How can a binder cover exposed leucines while accommodating the charged and polar side chains around them? That is the problem posed by this largely helical site on a nuclear transport factor 2 family protein from Burkholderiaceae.

The target sequence: MEDHLLILHLLQDYLDALHKGDATSLSEVFDADAAVIGMVRGEAVHKPVATYLDGVANRKSPQALGEPYRMQILSVQVVGHIASANVHVPLLGNNYYNFLSLRKRDGRWWIVNKLYAHVDT

The starting binder, a nanobody: QVQLQESGGGLVQPGGSLRLSCAASGRSFKGDPMSWFRQAPGKEREFVAVALAPGNSTFYADSVQGRFTVSRDDAKNTVYLQMNSLKPEDTAVYYCAILVRIERFNFEMYWGQGTQVTVSS

The predicted pose of the binder on its target:
């Protein structure tokens, strides 16, 4: 019942951390073994979350560049101890969509996979 | 002392509309998801809708999508549920619920006492 709301808080933390470029806060919503998989302008991406977080830490954040916060949570589905979420993440000149897989462990939700793509507008 | 008080329930004909309000007191809930749940007789309590604070994202159960609208007024510490095109299947006690962050990974759920909505000819 409250799992929907717990996941929404986690997604707010995720999106806020992306906007701020806060790799430490971002690391706290991902399972350490999570994968980041995607396609950006024809280039395939497959990296462990640790590598992804380094990228976030070593770039200027949307907030530092003065970008407005335009991120949106599109959907959340919960089935027992697993969930999926779709989010829209326009940032740094890209129109990203994320399909996130989540799992509950010891009363806390974790992102275990991020599948994403830039979508031309 | 945190208190949630729902109002606006009642008897309505199919196709009709009702607007529920939930006034929260005891602290500000700016930044916390504010939500609606419902429970029909003999059934488990189910998620209906949620309004997120920043970004104004809203989410709905499939059964109410397109008919119900959730909104919030943080200045009044209040969440609303506009229910249109009501069906007999919407008959339930409607509960306001707020999941409050106590610490980074610790949350507490607050519930109202509920307001009865009955959709009948």
């Amino acid at each position: 019942m409250e799992d929907h709301l717990l996941i929404l808080h986690l997604l707010q933390d995720y999106l806020d951390a992306l906007h701020k470029g806060d790799a430490t806060s971002l690391s706290e919503v991902f399972d350490a073994d999570a994968a980041v998989i995607g396609m950006v302008r024809g280039e395939a991406v497959h990296k462990p979350v640790a590598t992804y977080l380094d990228g976030v830490a070593n770039r200027k954040s949307p907030q530092a560049l003065g970008e407005p916060y335009r991120m949106q949570i599109l959907s959340v589905q919960v089935v027992g101890h697993i969930a999926s979420a779709n989010v829209h993440v326009p940032l740094l000149g890209n129109n990203y969509y994320n399909f996130l897989s989540l799992r509950k462990r010891d009363g806390r939700w974790w992102i275990v996979n991020k599948l994403y793509a830039h979508v031309d507008t | 002392q945190v208190q949630l008080q729902e109002s606006g329930g009642g008897l309505v004909q199919p196709g009709g509309s009702l607007r529920l309000s939930c006034a929260a007191s005891g602290r500000s809930f700016k930044g916390d998801p504010m939500s609606w749940f419902r429970q029909a007789p003999g059934k488990e309590r189910e998620f209906v809708a949620v309004a997120l604070a920043p970004g104004n994202s809203t989410f709905y159960a499939d059964s109410v999508q397109g008919r119900f609208t959730v909104s919030r007024d943080d200045a009044k510490n209040t969440v609303y549920l506009q229910m249109n095109s009501l069906k007999p299947e919407d008959t339930a006690v409607y509960y306001c619920a707020i999941l409050v962050r106590i610490e980074r990974f610790n949350f507490e759920m607050y519930w109202g006492q509920g307001t009865q909505v009955t959709v009948s000819s």

All structures and outcomes here are computed predictions, unconfirmed by experiment. Numbering runs sequentially along each chain and follows no antibody scheme. Swaps are always made in the binder, on the best design so far, called the current lead.

In the starting design, Pro33 in CDR1 rests on target His9. In CDR3, Leu99 touches target Leu5, Leu6 and His9, while Arg104 forms salt bridges with target Asp13 and Glu28 and a hydrogen bond to the Ser25 backbone. Would a variant with Pro33Met, Leu99Tyr and Arg104Asp be predicted to bind better or worse?

Worse, so the starting design stays. Met33 and Tyr99 reach more of the target, but position 99 loses its backbone hydrogen bond to target His9, and Asp104 holds on to nothing. Placing a carboxylate near an acidic patch is a plausible cause, though the swaps are not separated.

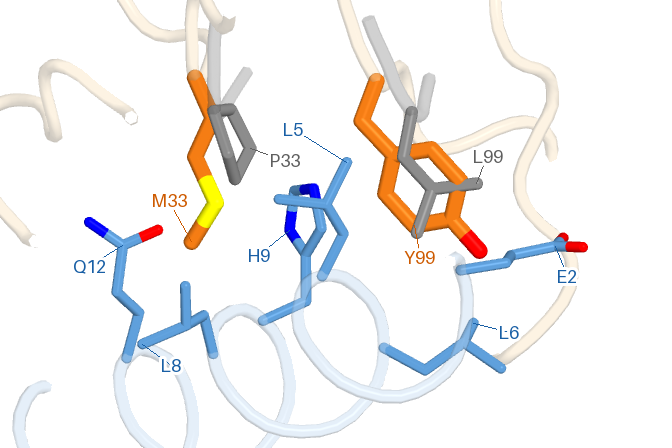
Leu99Tyr and Pro33Met, with old side chains in gray, new ones in orange, and target residues including Leu5, Leu8 and His9 in blue. Here and below, any dashes link polar atoms that lie close in one sampled model; some don't hold up in repeat predictions, and the text doesn't count them.

In CDR2, Gly55 and Asn56 make no lasting contact, and Ser57 only grazes target Gln72 and Ile73. Do Gly55Arg, Asn56Pro and Ser57Thr sacrifice predicted binding strength?

No, it improves, and all three swaps enter the current lead. Arg55 forms a salt bridge with target Asp16 and lies against Tyr69, while Pro56 and Thr57 find no steady partner. The new charge pair is the likeliest explanation, although proline may also stiffen the loop.

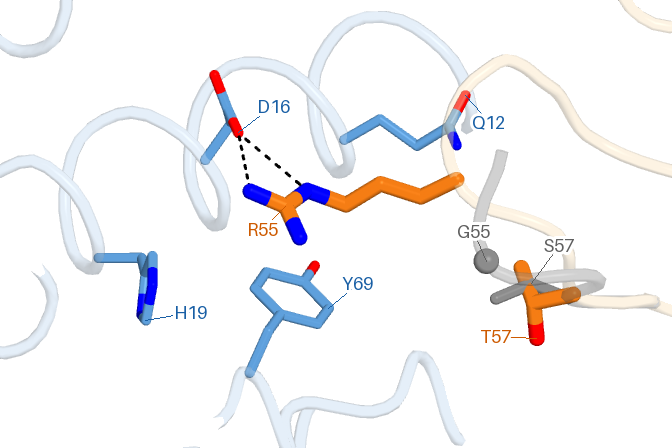
Gly55Arg and Ser57Thr near target Gln12, Asp16, His19 and Tyr69, with the old binder laid onto the new pose.

Leu52 in CDR2 now touches target Gln12, and Arg101 in CDR3 hydrogen-bonds to target His9 and pairs with Asp13. Are Leu52Met and Arg101Thr expected to raise, lower or preserve binding?

They raise predicted binding, and both are carried forward. Met52 spans target Leu8 and Gln12, whereas Thr101 merely brushes His9. Nearby, binder Arg104 and Phe105 settle against target Ser25 and Val29, respectively. Better packing may outweigh the lost salt bridge, especially as Arg104 already pairs with target Asp13.

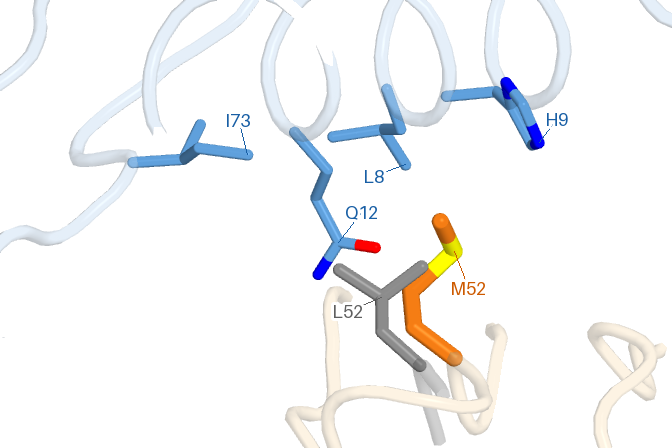
Leu52Met beside target Leu8, His9, Gln12 and Ile73.

Ala53 in CDR2 skims target Gln12. In CDR3, Phe105 lies against target Glu28, Val29 and Arg108, and Met109 against target Glu2 and Leu5. What are Ala53Tyr, Phe105Met and Met109Lys likely to do to binding?

They are predicted to diminish it greatly, and are dropped. The binder can no longer be placed reliably on the target, so there are no contacts to explain the loss or single out a swap.

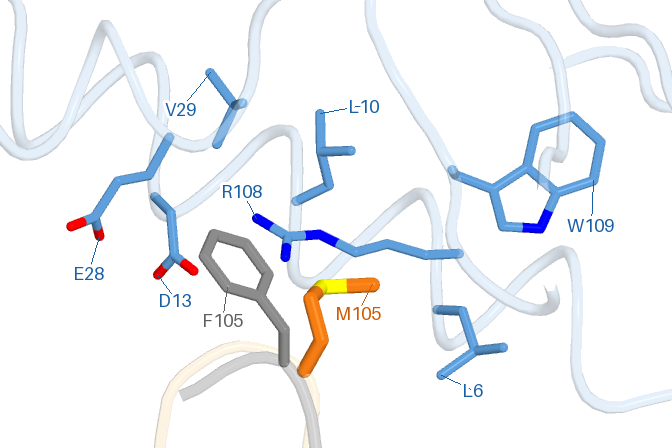
Phe105Met with target residues including Leu10, Glu28, Val29 and Arg108.

Ser35 in CDR1 touches target Leu5, and Thr57 sits just within reach of target Gln12. Would the Ser35Asp and Thr57Ala variant be expected to bind better or worse than the current lead?

Neither: it comes out about the same, and the lead is unchanged. Asp35 and Ala57 keep their predecessors' contacts, though packing shifts elsewhere. An acid beside a leucine might seem costly, but it appears tolerated in this pairing.

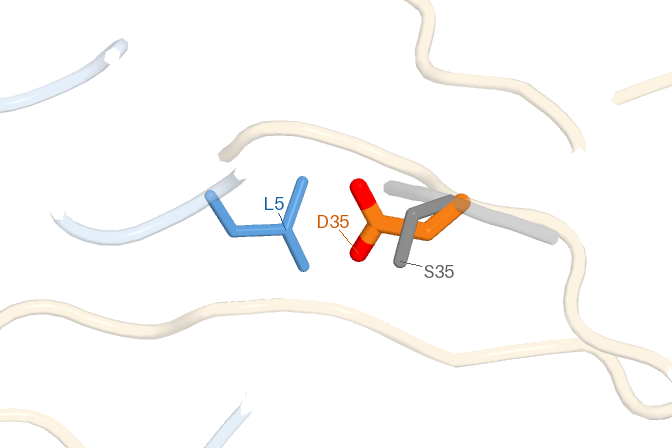
Ser35Asp next to target Leu5.

Glu108 in CDR3 has no stable contact with the target. Does the charge reversal Glu108Lys sacrifice modelled binding strength?

No, strength is preserved in the prediction, though the swap is not adopted. Lys108 also stays clear of the target, which suggests that charge matters little at a position without a partner.

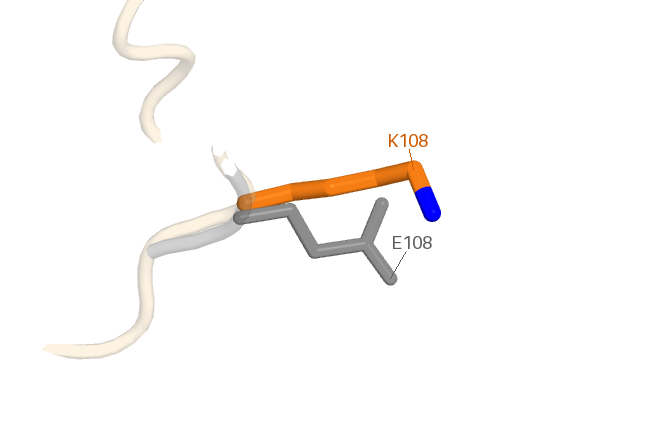
Glu108Lys, with no target residue close enough to be drawn.

Arg55 engages target Asp16 and Tyr69, Arg104 holds target Asp13, Ser25 and Glu28, and Met109 covers target Glu2 and Leu5. Do Arg55Gly, Arg104Gly and Met109Leu raise, lower or preserve computed binding?

They lower it, and the current lead stands. Leu109 keeps the methionine's partners, but neither glycine holds the target. The missing salt bridges are the probable cause, perhaps compounded by floppier loops.

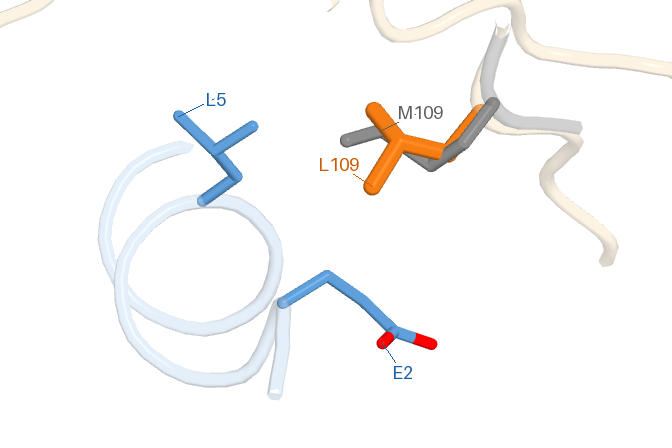
Met109Leu beside target Glu2 and Leu5.

Ser35 and the CDR2 residue Val50 both rest on target Leu5. What are Ser35Asp and Val50Ala likely to do to binding?

The prediction is that they diminish it, so neither is kept. Asp35 still meets target Leu5, but Ala50 scarcely reaches Leu5 or Leu8. Because Ser35Asp is tolerated alongside Thr57Ala, suspicion falls on the loss of valine's methyl groups from this nonpolar contact.

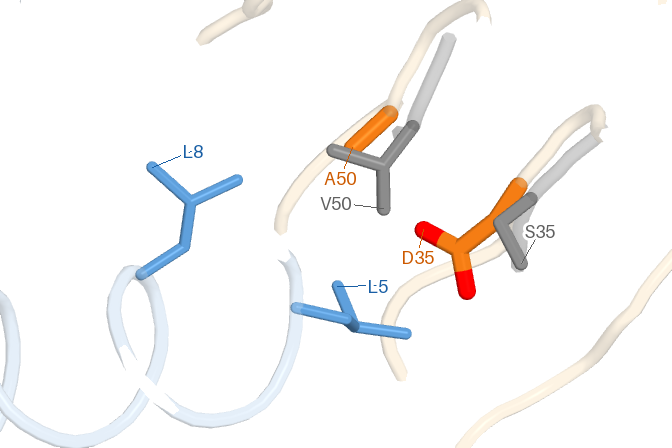
Val50Ala and Ser35Asp near target Leu5 and Leu8.

The next trial changes only Arg104, the partner of target Asp13, Ser25 and Glu28. Would the Arg104Asn variant be predicted to bind better or worse than the current lead?

Worse, and arginine stays. Asn104 makes no lasting contact, and neighboring Phe105 slips off target Val29. This isolates the value of position 104: asparagine is polar, but presumably lacks the reach and positive charge to link the target's acids.

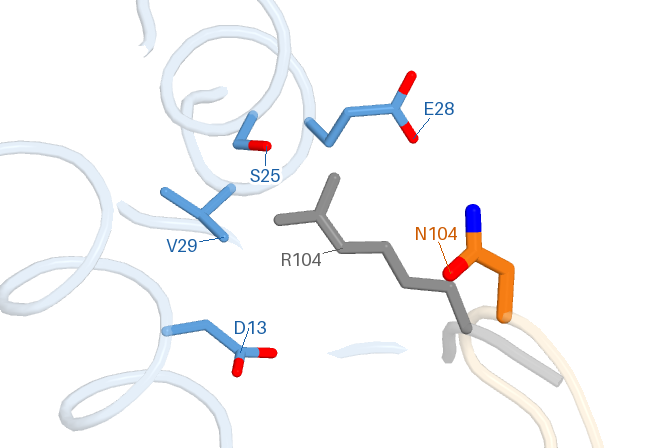
Arg104Asn with target Asp13, Ser25, Glu28 and Val29.

Phe105 nestles among target Glu28, Val29 and Arg108. Does Phe105Tyr, which adds only a hydroxyl, sacrifice predicted binding strength?

Yes, and the swap is discarded. Tyr105 gains a hydrogen bond to the backbone of target Glu28 but loses Val29, and binder Arg104 gives up its salt bridge to target Asp13. Accommodating the hydroxyl seems to disturb interactions worth more than the new bond.

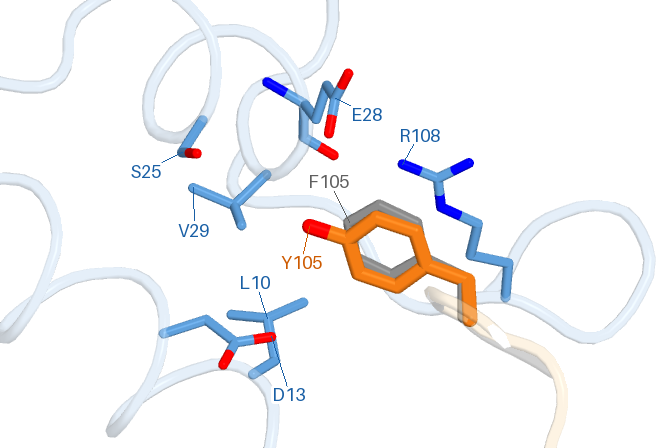
Phe105Tyr among target residues including Asp13, Glu28, Val29 and Arg108.

Met109 lies across target Glu2 and Leu5, near the start of the first helix. Is Met109His expected to raise, lower or preserve binding?

It lowers predicted binding sharply, so methionine remains. His109 keeps target Glu2 but loses Leu5. A rigid, polar ring probably cannot cover that leucine as a flexible, nonpolar chain does, and the earlier Leu109 does retain this contact.

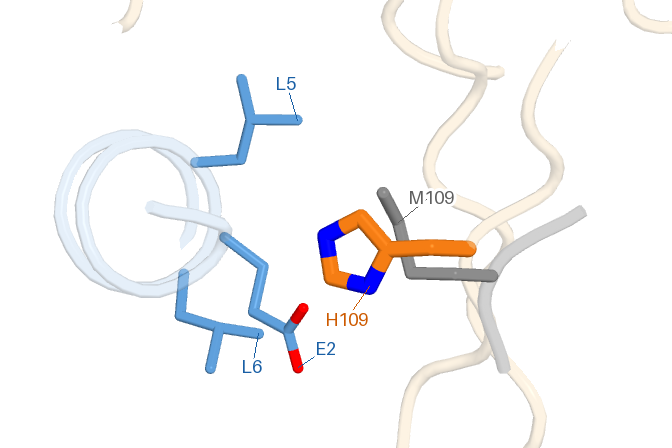
Met109His near target Glu2, Leu5 and Leu6.

Arg104 still bridges target Asp13 and Glu28 and bonds to the Ser25 backbone. What is Arg104Gln, with a longer amide side chain than asparagine's, likely to do to binding?

It diminishes modelled binding and is set aside. Gln104 hydrogen-bonds to target Glu28 but leaves Asp13 and Ser25 behind, and binder Phe105 again loses target Val29. A neutral hydrogen bond apparently cannot replace arginine's charged network.

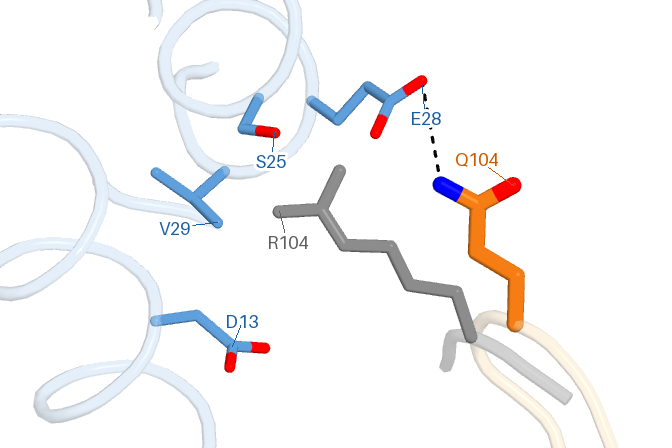
Arg104Gln with target Asp13, Ser25, Glu28 and Val29.

In the current lead, Pro33 of CDR1 no longer touches the target consistently. Would the Pro33Tyr variant be predicted to bind better or worse?

Far better, and it becomes the current lead. Tyr33 lies against target Leu8 and His9. Binder Met52 withdraws from that leucine, while binder Phe59 regains target Ile73. The gain belongs to this single swap, probably because the broad ring covers helix surface that proline leaves open.

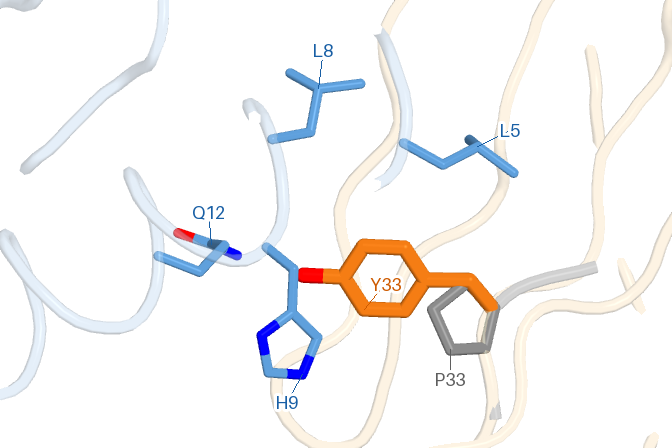
Pro33Tyr beside target Leu5, Leu8, His9 and Gln12.

Thr57 grazes target Gln12, Leu99 rests on target Leu5, and Phe105 meets target Glu28, Val29 and Arg108. Do Thr57Asp, Leu99Gly and Phe105Thr sacrifice computed binding strength?

Yes, a great deal, and none is kept. Asp57 remains peripheral, Gly99 loses contact, and Thr105 touches target Gly107 and Arg108 while abandoning Glu28 and Val29. Binder Thr101 also loses a hydrogen bond to target His9, and binder Arg104 lets go of target Ser25. Removing large nonpolar side chains likely costs both direct packing and support for CDR3.

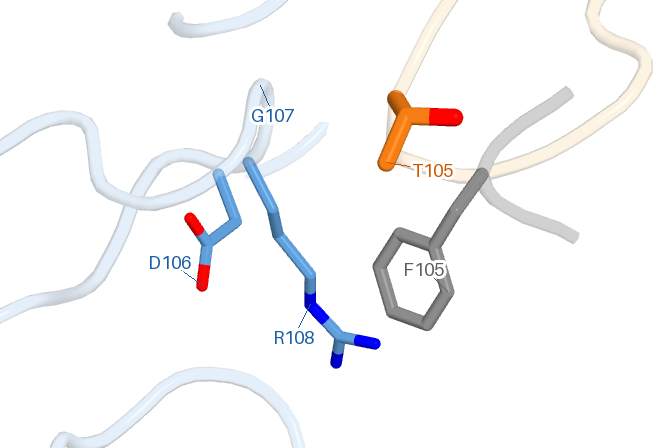
Phe105Thr near target Asp106, Gly107 and Arg108, with the old binder laid onto the new pose.

Tyr33 covers target Leu8 and His9, while Phe59 in CDR2 touches target Leu8 and the strand residues Ile73, Ser75 and Val76. Do Tyr33Phe and Phe59His raise, lower or preserve predicted binding?

They preserve it, leaving the current lead in place. Phe33 keeps target Leu8 and His9 and adds Gln12, which also gains a backbone hydrogen bond with binder Ala53. His59 retains only target Leu8 and Ser75. The tyrosine hydroxyl looks dispensable, although gains around one swap could mask losses at the other.

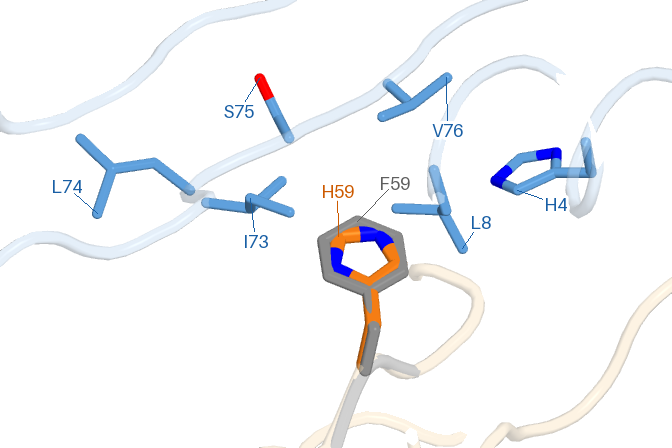
Phe59His with target residues including Leu8, Ile73, Ser75 and Val76.

Tyr33 sits on target Leu8 and His9, Arg104 on target Asp13, Ser25 and Glu28, and Phe105 on target Glu28, Val29 and Arg108. What are Tyr33Arg, Arg104Ser and Phe105Tyr likely to do to binding?

They are predicted to diminish it severely, and are dropped. Arg33 hydrogen-bonds to target His9 and Gln12 but leaves Leu8. Ser104 hardly reaches target Glu28, and Tyr105 again misses target Val29. The new polar bonds seem unable to repay the lost packing and salt bridges, though each swap's share is unknown.

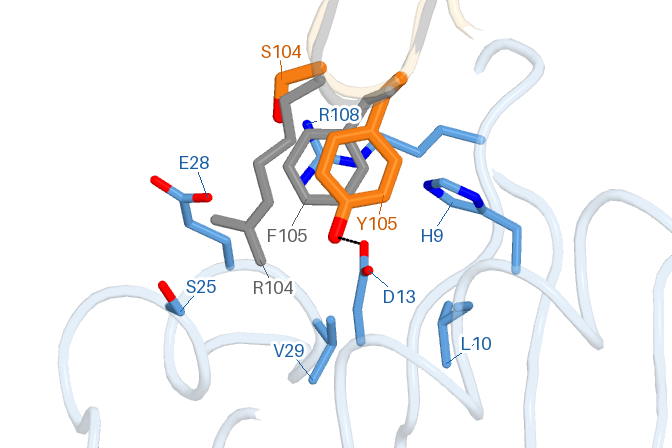
Phe105Tyr and Arg104Ser near target residues including Asp13, Glu28, Val29 and Arg108.

The best design overall carries Pro33Tyr, Leu52Met, Gly55Arg, Asn56Pro, Ser57Thr and Arg101Thr. It is predicted to bind far better than the starting nanobody, with a confidently modelled interface.

Its sequence: QVQLQESGGGLVQPGGSLRLSCAASGRSFKGDYMSWFRQAPGKEREFVAVAMAPRPTTFYADSVQGRFTVSRDDAKNTVYLQMNSLKPEDTAVYYCAILVTIERFNFEMYWGQGTQVTVSS

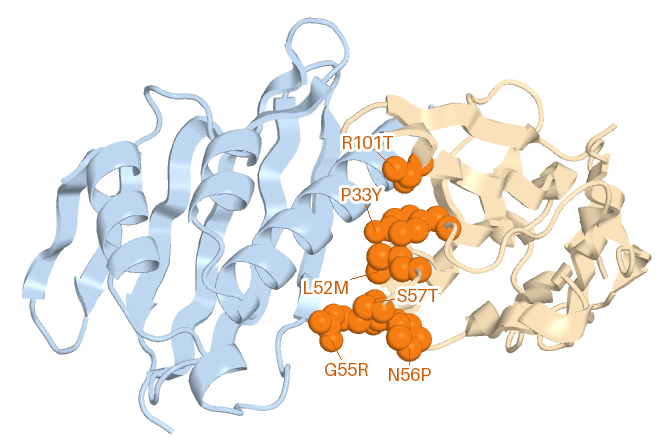
The whole final complex, with the target in pale blue, the binder in pale orange, and side chains that differ from the start as orange spheres.

The predictions favor a binder that covers the target's first helix with nonpolar side chains and meets the nearby acids with arginines. Position 33 benefits from an aromatic ring over target Leu8 and His9. Binder Val50, Leu99 and Met109 surround target Leu5 together with framework Phe37 and Phe47, and the evidence for a nonpolar chain is clearest at 109. Binder Phe59 extends the cover to the strand, Phe107 lies on target Leu6 and His9, and position 105 prefers phenylalanine to tyrosine beside target Val29. Arg104, bridging target Asp13 and Glu28, is the best-supported charge. Arg55 opposite target Asp16, Met52 and Thr101 are favored too, but only as parts of combined swaps.

The predictions argue against shortening or neutralizing Arg104, putting a polar residue at 109, or trimming the side chains around target Leu5. They leave freedom at binder position 108 and probably 57, but at 104 and 105 they disfavor trading a salt bridge or nonpolar contact for a new hydrogen bond.